# Seventeen Candidates Against an AbrB/MazE/SpoVT Family Domain

The target was an AbrB/MazE/SpoVT family DNA-binding domain-containing protein from Microbacterium.

Target sequence: MSGLLVHGPRMIGARRQLSIPRRVLVSAGIEVPGRVRFEVAEGVVCVRRAEEGEEGAQMVSKVGQLVTPPWVMQTLGVGVGGAIYARPRADAVVEVLAGSRLQFELEGAA

Starting binder sequence, the first parent sequence: DDNERYRLRISLRDDPADSVTFTITAAQARAVRRLLAGKGRIDAKPGEPLRATINGRERTARIEFEGDFLSIIILN

This is the structural model for those sequences.
Amino acid sequence: MSGLLVHGPRMIGARRQLSIPRRVLVSAGIEVPGRVRFEVAEGVVCVRRAEEGEEGAQMVSKVGQLVTPPWVMQTLGVGVGGAIYARPRADAVVEVLAGSRLQFELEGAA
Amino acid sequence: DDNERYRLRISLRDDPADSVTFTITAAQARAVRRLLAGKGRIDAKPGEPLRATINGRERTARIEFEGDFLSIIILN
Repeated sequence: MSGLLVHGPRMIGARRQLSIPRRVLVSAGIEVPGRVRFEVAEGVVCVRRAEEGEEGAQMVSKVGQLVTPPWVMQTLGVGVGGAIYARPRADAVVEVLAGSRLQFELEGAA
Repeated sequence: DDNERYRLRISLRDDPADSVTFTITAAQARAVRRLLAGKGRIDAKPGEPLRATINGRERTARIEFEGDFLSIIILN
């Protein structure tokens, strides 16, 4: 199975804007522009497709920009300027990971 | 000569079993270091498919560098 595994980092802007590229959203099955909402499922913060009128729903722009609610930033432990990574999944869900959760280990030739 | 190879492991701090490991080129390693340091990017050629280990299983993957971002793409 081929597909995008993870993308980032993306920095949260001064007005809490966050851009998840169209490519990432579409990989998960989220059409843009479109309605999305943040949620927590099994301890994981996600962005998912939302229905019209659904509480907490917002429009994500065709370029993938949305607003990060303060509760999401608090849950992720990130502030303005904080880095996140996006992990598309099936069923119109994109996982959002705080950059601090990722560990990069780079070592010389083995 | 960019024949030197580097080992890059990307994992979750609170779930180490959820990881991916690549053997990457020197150019790709420089790009990773610059991204992590926040010093902008060095454009690297799109890499050839690399072997990756995901949840103990060998997969084929590619790392793409685009602007200030990276993407990891599973090919199989």

Every structure and every verdict on binding here was computed from a modelled interface, and none was measured.

## Trial 1: L36A

The first candidate carried one substitution, L36A, in the binder's helix 1. It came out level with the parent sequence by the score, so Leu36 stayed. Leu36 had packed against the target's Phe104, and Ala36 still did. Both side chains are apolar, which may be why the trim cost nothing noticeable.

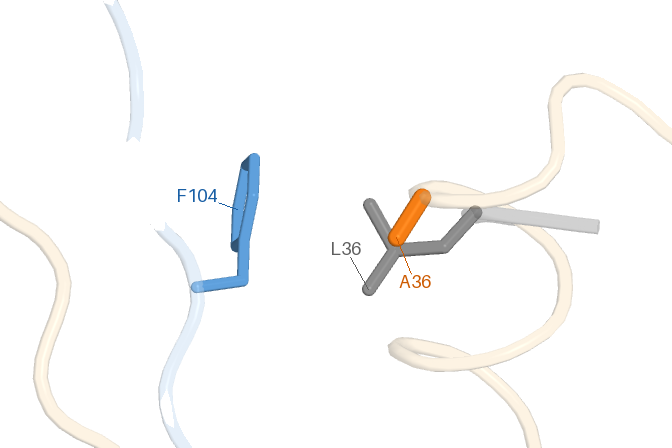
Close-up of L36A near the target's Phe104, with the old side chain in gray, the new one in orange and the target in blue. These views use one predicted model apiece and draw its polar contacts as dashes; some don't hold up in repeat predictions, and the text doesn't count them.

## Trial 2: F69S

Next came F69S, on the binder's strand 5. This candidate was superior by the score and became the parent sequence. Phe69 had lain across the target's His7, Gly8, Pro9 and Arg10. Ser69 touched less, packing on Gly8, but its side chain hydrogen-bonded to the backbone of Pro9. A small polar residue probably suits this largely polar stretch better than a bulky aromatic ring.

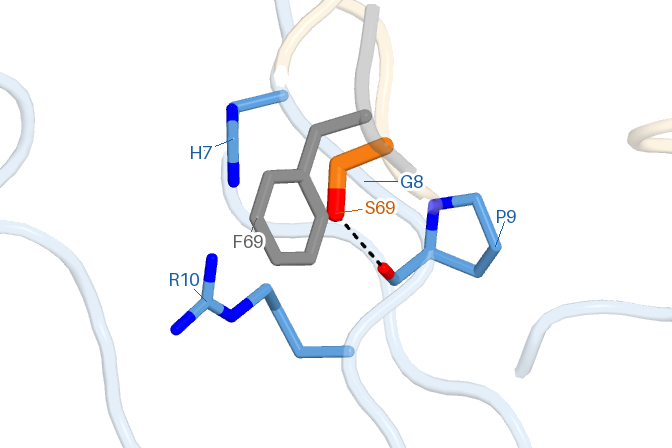
Close-up of F69S beside the target's His7, Gly8, Pro9 and Arg10.

## Trial 3: S11A

The third candidate tested S11A, on the binder's strand 1. The score put it level with the parent sequence, which kept Ser11. Before and after, residue 11 paired with the target's Gln103, backbone to backbone. That contact doesn't depend on the side chain, so losing the serine hydroxyl plausibly mattered little.

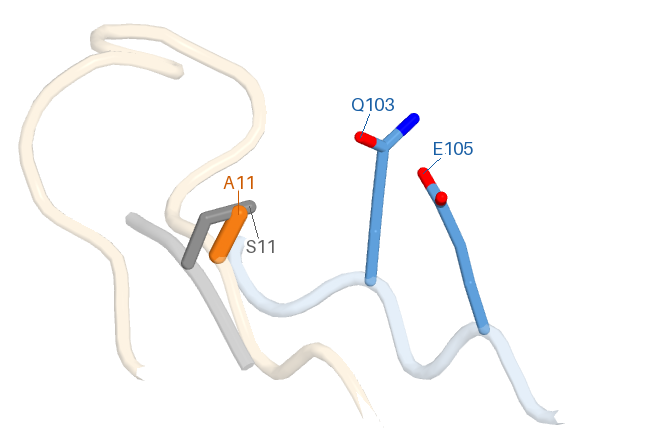
Close-up of S11A beside the target's Gln103 and Glu105.

## Trial 4: R5M/S11T/S69F/L70H

Four substitutions arrived together: R5M and S11T on strand 1, S69F and L70H on strand 5. The candidate was far inferior by the score, and the parent sequence stood. No reliable placement was predicted, so there are no new contacts to read. In the parent sequence, Ser11 and Leu70 made backbone pairings with the target's Gln103 and Gly8, Ser69 held the Pro9 backbone, and Arg5 made only slight contact with Gly108. S69F undid the change from trial 2, which may have contributed, but the four can't be separated.

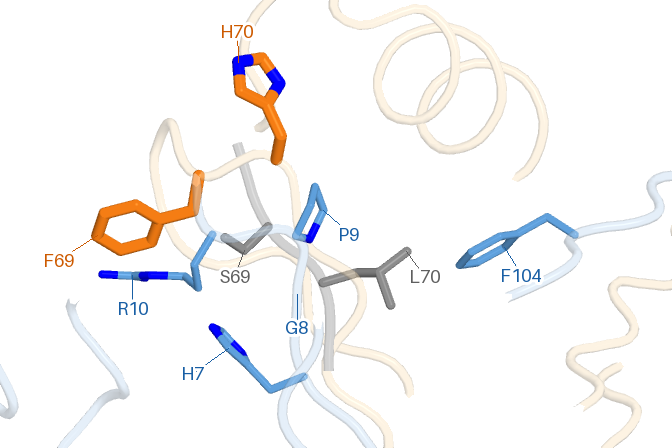
Close-up of L70H and S69F, laid onto the earlier design's pose, near the target's His7, Gly8, Pro9, Arg10 and Phe104.

## Trial 5: Y6N/R7L/L36Y

This candidate combined Y6N and R7L on strand 1 with L36Y on helix 1. It was inferior by the score and was set aside. Tyr6 had packed on the target's Gly108, whereas Asn6 made only slight contact with Glu107 and Gly108. Residue 7 kept its backbone pairing with Glu107, and Tyr36 still packed on Phe104. Elsewhere, the binder's Asp14 lost its salt bridge with the target's Arg101. R7L also removed a positive charge beside the acidic Glu107, a possible part of the cost, though the trio was never split.

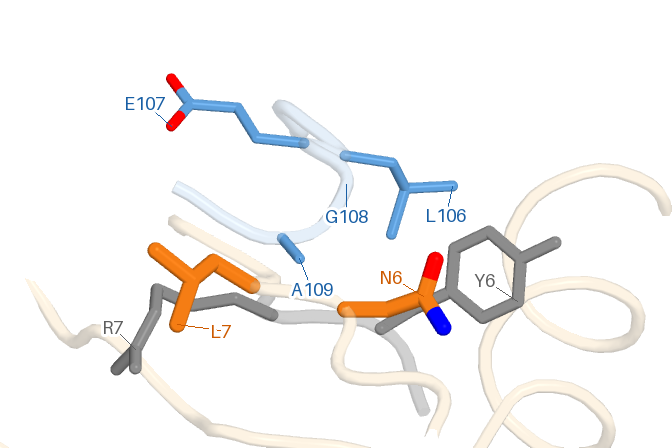
Close-up of R7L and Y6N near the target's Leu106, Glu107, Gly108 and Ala109.

## Trial 6: L12D/I74Q

Two substitutions followed, L12D at the end of strand 1 and I74Q on strand 5. The pair was superior by the score and became the parent sequence. Leu12 had packed on the target's Leu97; Asp12 instead formed salt bridges with Arg87 and Arg101. Gln74 kept what Ile74 had, a backbone pairing with Gly3 and packing on Leu5. The new acid among arginines is the likelier source of the gain, but neither substitution was tested alone.

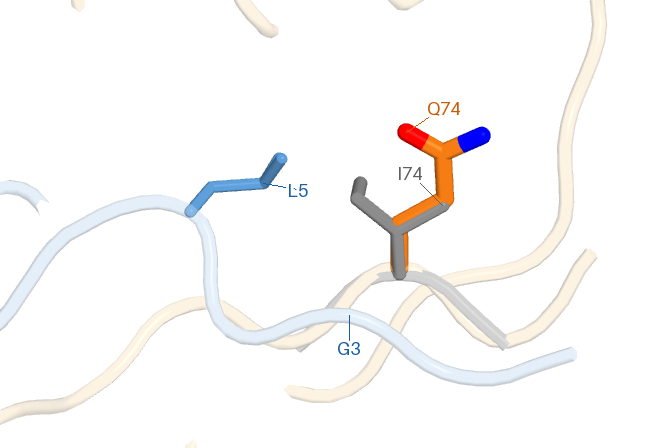
Close-up of I74Q beside the target's Gly3 and Leu5.

## Trial 7: Q74Y

Position 74 came up again, by itself, as Q74Y. The candidate was inferior by the score, so Gln74 remained. Tyr74 kept the backbone pairing with the target's Gly3 and the packing on Leu5, and even added packing on Gly3. The contacts, then, don't explain the loss; the larger ring may simply fit less comfortably there.

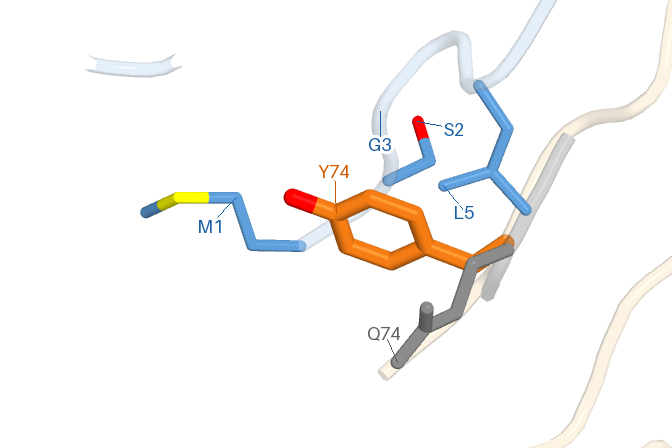
Close-up of Q74Y near the target's Met1, Ser2, Gly3 and Leu5.

## Trial 8: I10V/S11A

Two strand 1 neighbors changed at once, I10V and S11A. By the score the candidate was on a par with the parent sequence, which was left unaltered. Val10 packed on the target's Phe104 as Ile10 had, and Ala11 kept the backbone pairing with Gln103. Valine is slightly smaller than isoleucine but equally apolar, which fits the flat result.

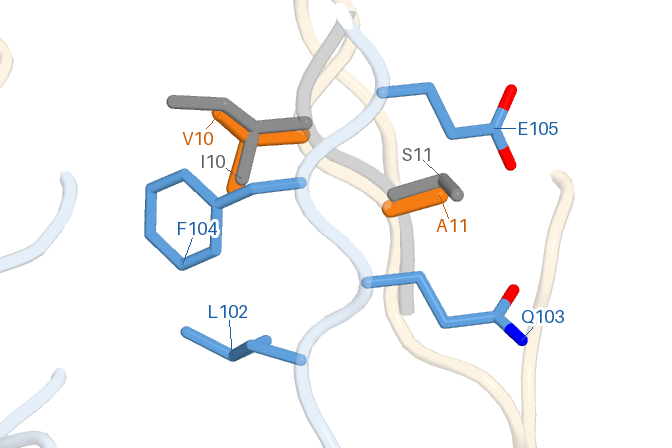
Close-up of S11A and I10V near the target's Leu102, Gln103, Phe104 and Glu105.

## Trial 9: I10V/D14E/R41P/D68R

I10V returned, now with D14E, R41P and D68R, all three in binder loops. This candidate was superior by the score, and all four substitutions were carried forward. Val10 again packed on the target's Phe104. Glu14 still packed on Arg101 but lost the salt bridge Asp14 had made. Residue 41 had no steady contact either way, and residue 68 only grazed Pro9. These contacts don't account for the gain, and no single substitution can claim it.

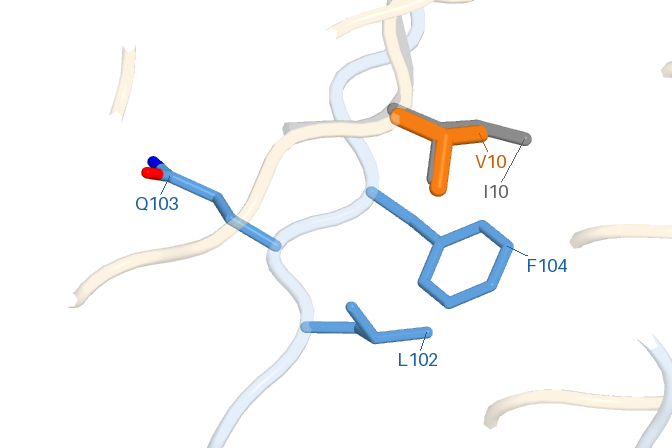
Close-up of I10V beside the target's Leu102, Gln103 and Phe104.

## Trial 10: L8Y/D18S/A29G/R33I

The next candidate joined L8Y on strand 1, D18S in a loop, and A29G and R33I on helix 1. It was far inferior by the score, and the parent sequence held. No dependable pose was predicted. Previously, Leu8 and Arg33 had packed on the target's Leu106, Ala29 had touched it lightly, and Asp18 had bridged Arg87 and Arg89. D18S removed a negative charge facing two arginines, a plausible contributor among four.

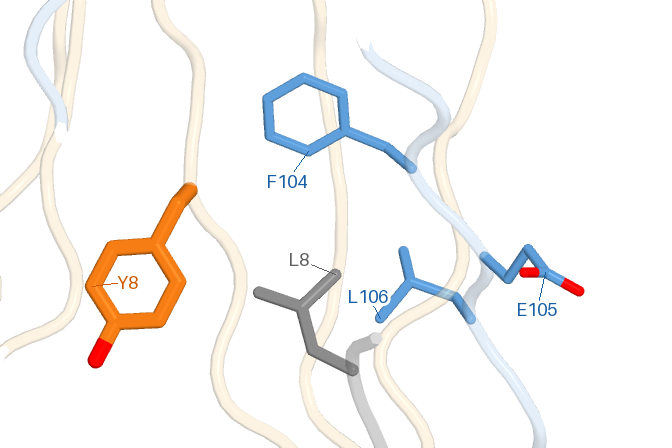
Close-up of L8Y, laid onto the earlier design's pose, near the target's Phe104, Glu105 and Leu106.

## Trial 11: L35I

A single helix 1 substitution followed, L35I. It was neither superior nor inferior by the score, and Leu35 stayed. Both residues packed on the target's Pro9. Leucine and isoleucine are similar in size and equally apolar, so a flat result is unsurprising.

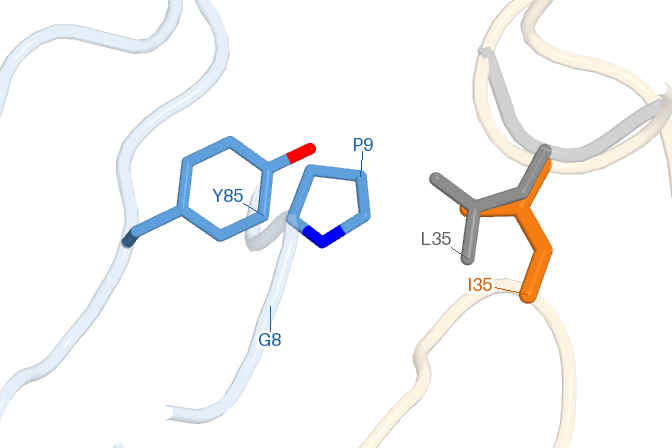
Close-up of L35I near the target's Gly8, Pro9 and Tyr85.

## Trial 12: D18I/Q74I

Here D18I met Q74I. The candidate was inferior by the score and was not kept. Asp18 had bridged the target's Arg87 and Arg89; Ile18 merely brushed Arg87. Ile74 kept the backbone pairing with Gly3 and packed on Ser2 and Leu5. Swapping a charged partner of two arginines for an apolar one probably hurt, though Q74I may have shared in the loss.

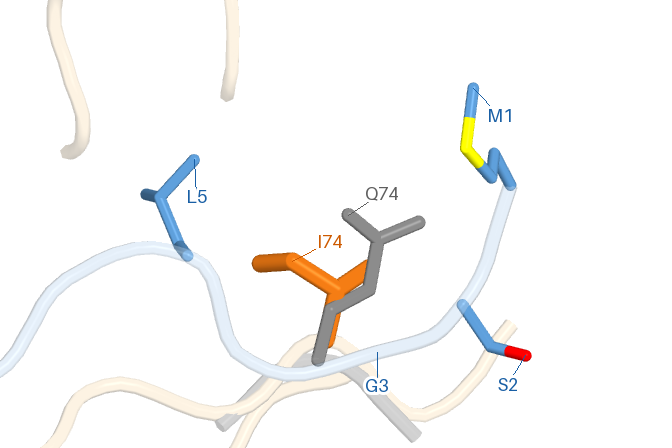
Close-up of Q74I near the target's Met1, Ser2, Gly3 and Leu5.

## Trial 13: P46E

P46E changed a binder loop. The candidate matched the parent sequence by the score, and Pro46 was retained. Neither residue had a steady contact with the target, which is probably why the new charge made no difference.

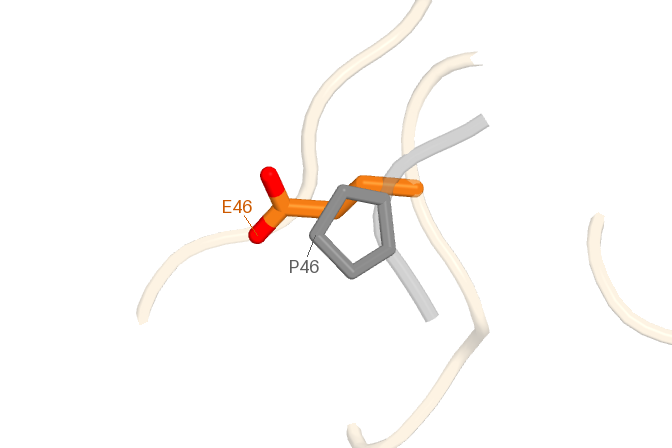
Close-up of P46E, with no target residue close enough to be drawn.

## Trial 14: R5Y/L8E/L70S/Q74Y

Four strand substitutions came together: R5Y, L8E, L70S and Q74Y. By the score this candidate was far inferior, and the parent sequence went on unchanged. Again no trustworthy pose emerged. Leu8 had packed on the target's Leu106 and Leu70 on Phe104, while residues 5, 70 and 74 had made backbone pairings. Q74Y had already been inferior alone; putting a charge at position 8, against an apolar leucine, may have added to the damage.

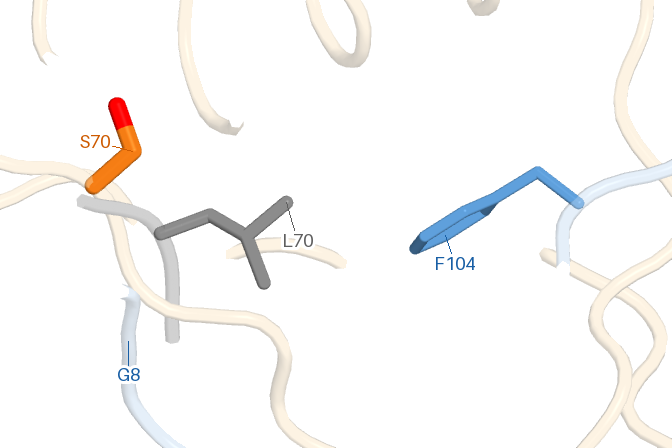
Close-up of L70S near the target's Gly8 and Phe104.

## Trial 15: S11A/L50V/L70F

S11A returned with L50V on strand 3 and L70F on strand 5. The candidate was superior by the score and became the parent sequence. Ala11 kept its backbone pairing with the target's Gln103, and residue 50 had no steady contact before or after. Phe70 kept the pairing with Gly8 and packed on Pro9 as well as Phe104. That wider apolar contact is the likeliest reason, though L70F was not isolated.

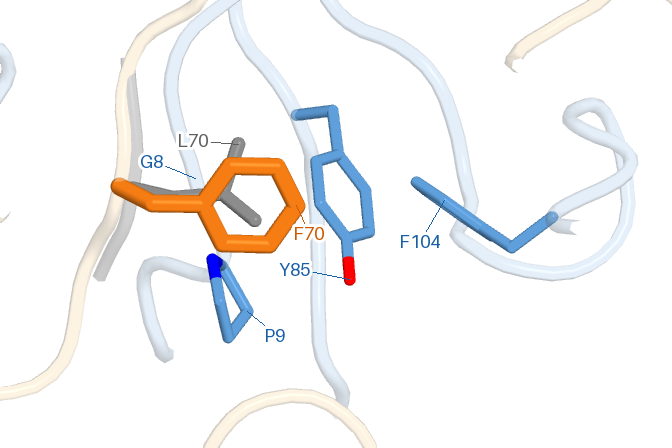
Close-up of L70F near the target's Gly8, Pro9, Tyr85 and Phe104.

## Trial 16: R5S

R5S stood alone on strand 1. The score left it level with the parent sequence, so Arg5 stayed. Ser5 kept the backbone pairing with the target's Ala109, the one contact listed for Arg5, which likely explains the tolerance.

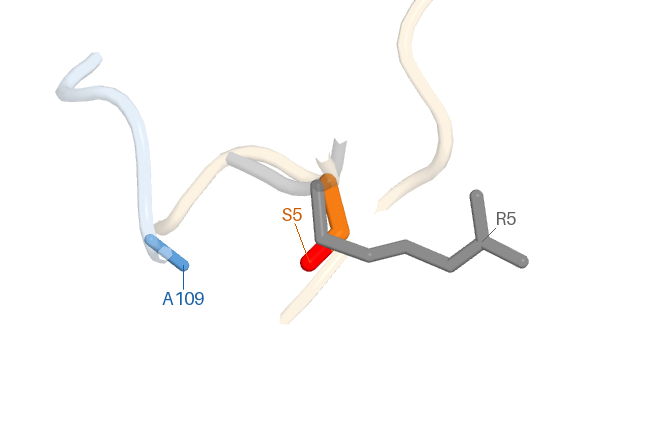
Close-up of R5S beside the target's Ala109.

## Trial 17: A11S/R33Y/I73P/Q74E

The last candidate combined A11S, R33Y, I73P and Q74E. It was far inferior by the score and was dropped. Ser11 kept its backbone pairing, and Tyr33 still packed on the target's Leu106 while hydrogen-bonding to the Phe104 backbone. Glu74, however, lost the pairing with Gly3 and the side-chain bond to the Met1 backbone. Proline commonly disrupts strands, so I73P is a reasonable suspect, but not a proven one.

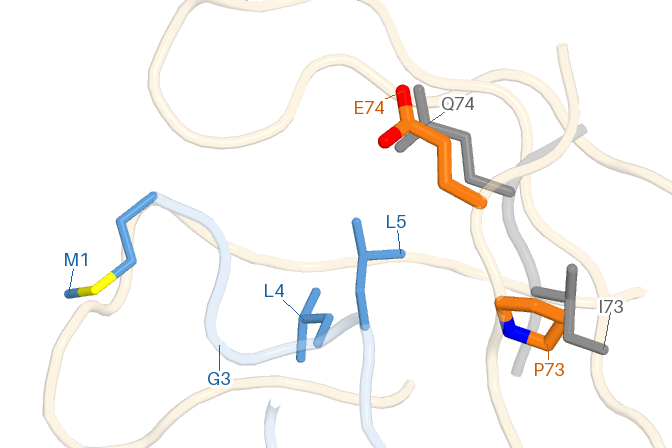
Close-up of Q74E and I73P near the target's Met1, Gly3, Leu4 and Leu5.

## The best design

The parent sequence left standing was the one from trial 15, far superior to the starting design by the score.

Final binder sequence: DDNERYRLRVADREDPADSVTFTITAAQARAVRRLLAGKGPIDAKPGEPVRATINGRERTARIEFEGRSFSIIQLN

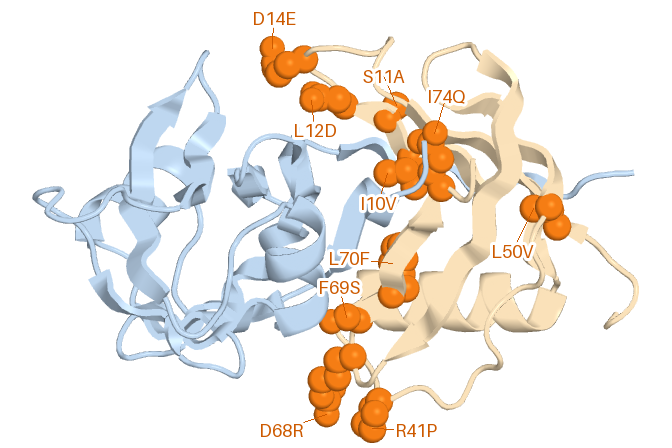
The whole final complex, with the target in pale blue, the binder in pale orange and the side chains that differ from the start as orange spheres.

## What this target wants from a binder

The predictions favored a binder that lines two strands against the target. Strand 1 ran along target residues 101 to 109, and strand 5 along residues 3 to 8. Where the backbone did the work, side chains were forgiving: Ser replaced Arg at position 5, and Ala replaced Ser at 11, without loss.

Acids facing the target's arginines looked valuable. Asp12 arrived in a superior pair, and both candidates that removed Asp18 were inferior, though always with other changes present.

Apolar residues suited positions 8, 10 and 36, against Leu106 and Phe104. Val served at 10, and Ala sufficed at 36. Position 70 seemed to favor a large apolar side chain, with Phe the best seen, while its His and Ser versions appeared only in failed combinations.

Position 69 favored small, polar Ser over Phe. Position 74 favored Gln: Tyr was inferior alone, and Ile and Glu sat in inferior combinations. The predictions also advise caution with proline in strand 5 and with loss of the charge at position 18, and they suggest little to gain at position 46, far from the target.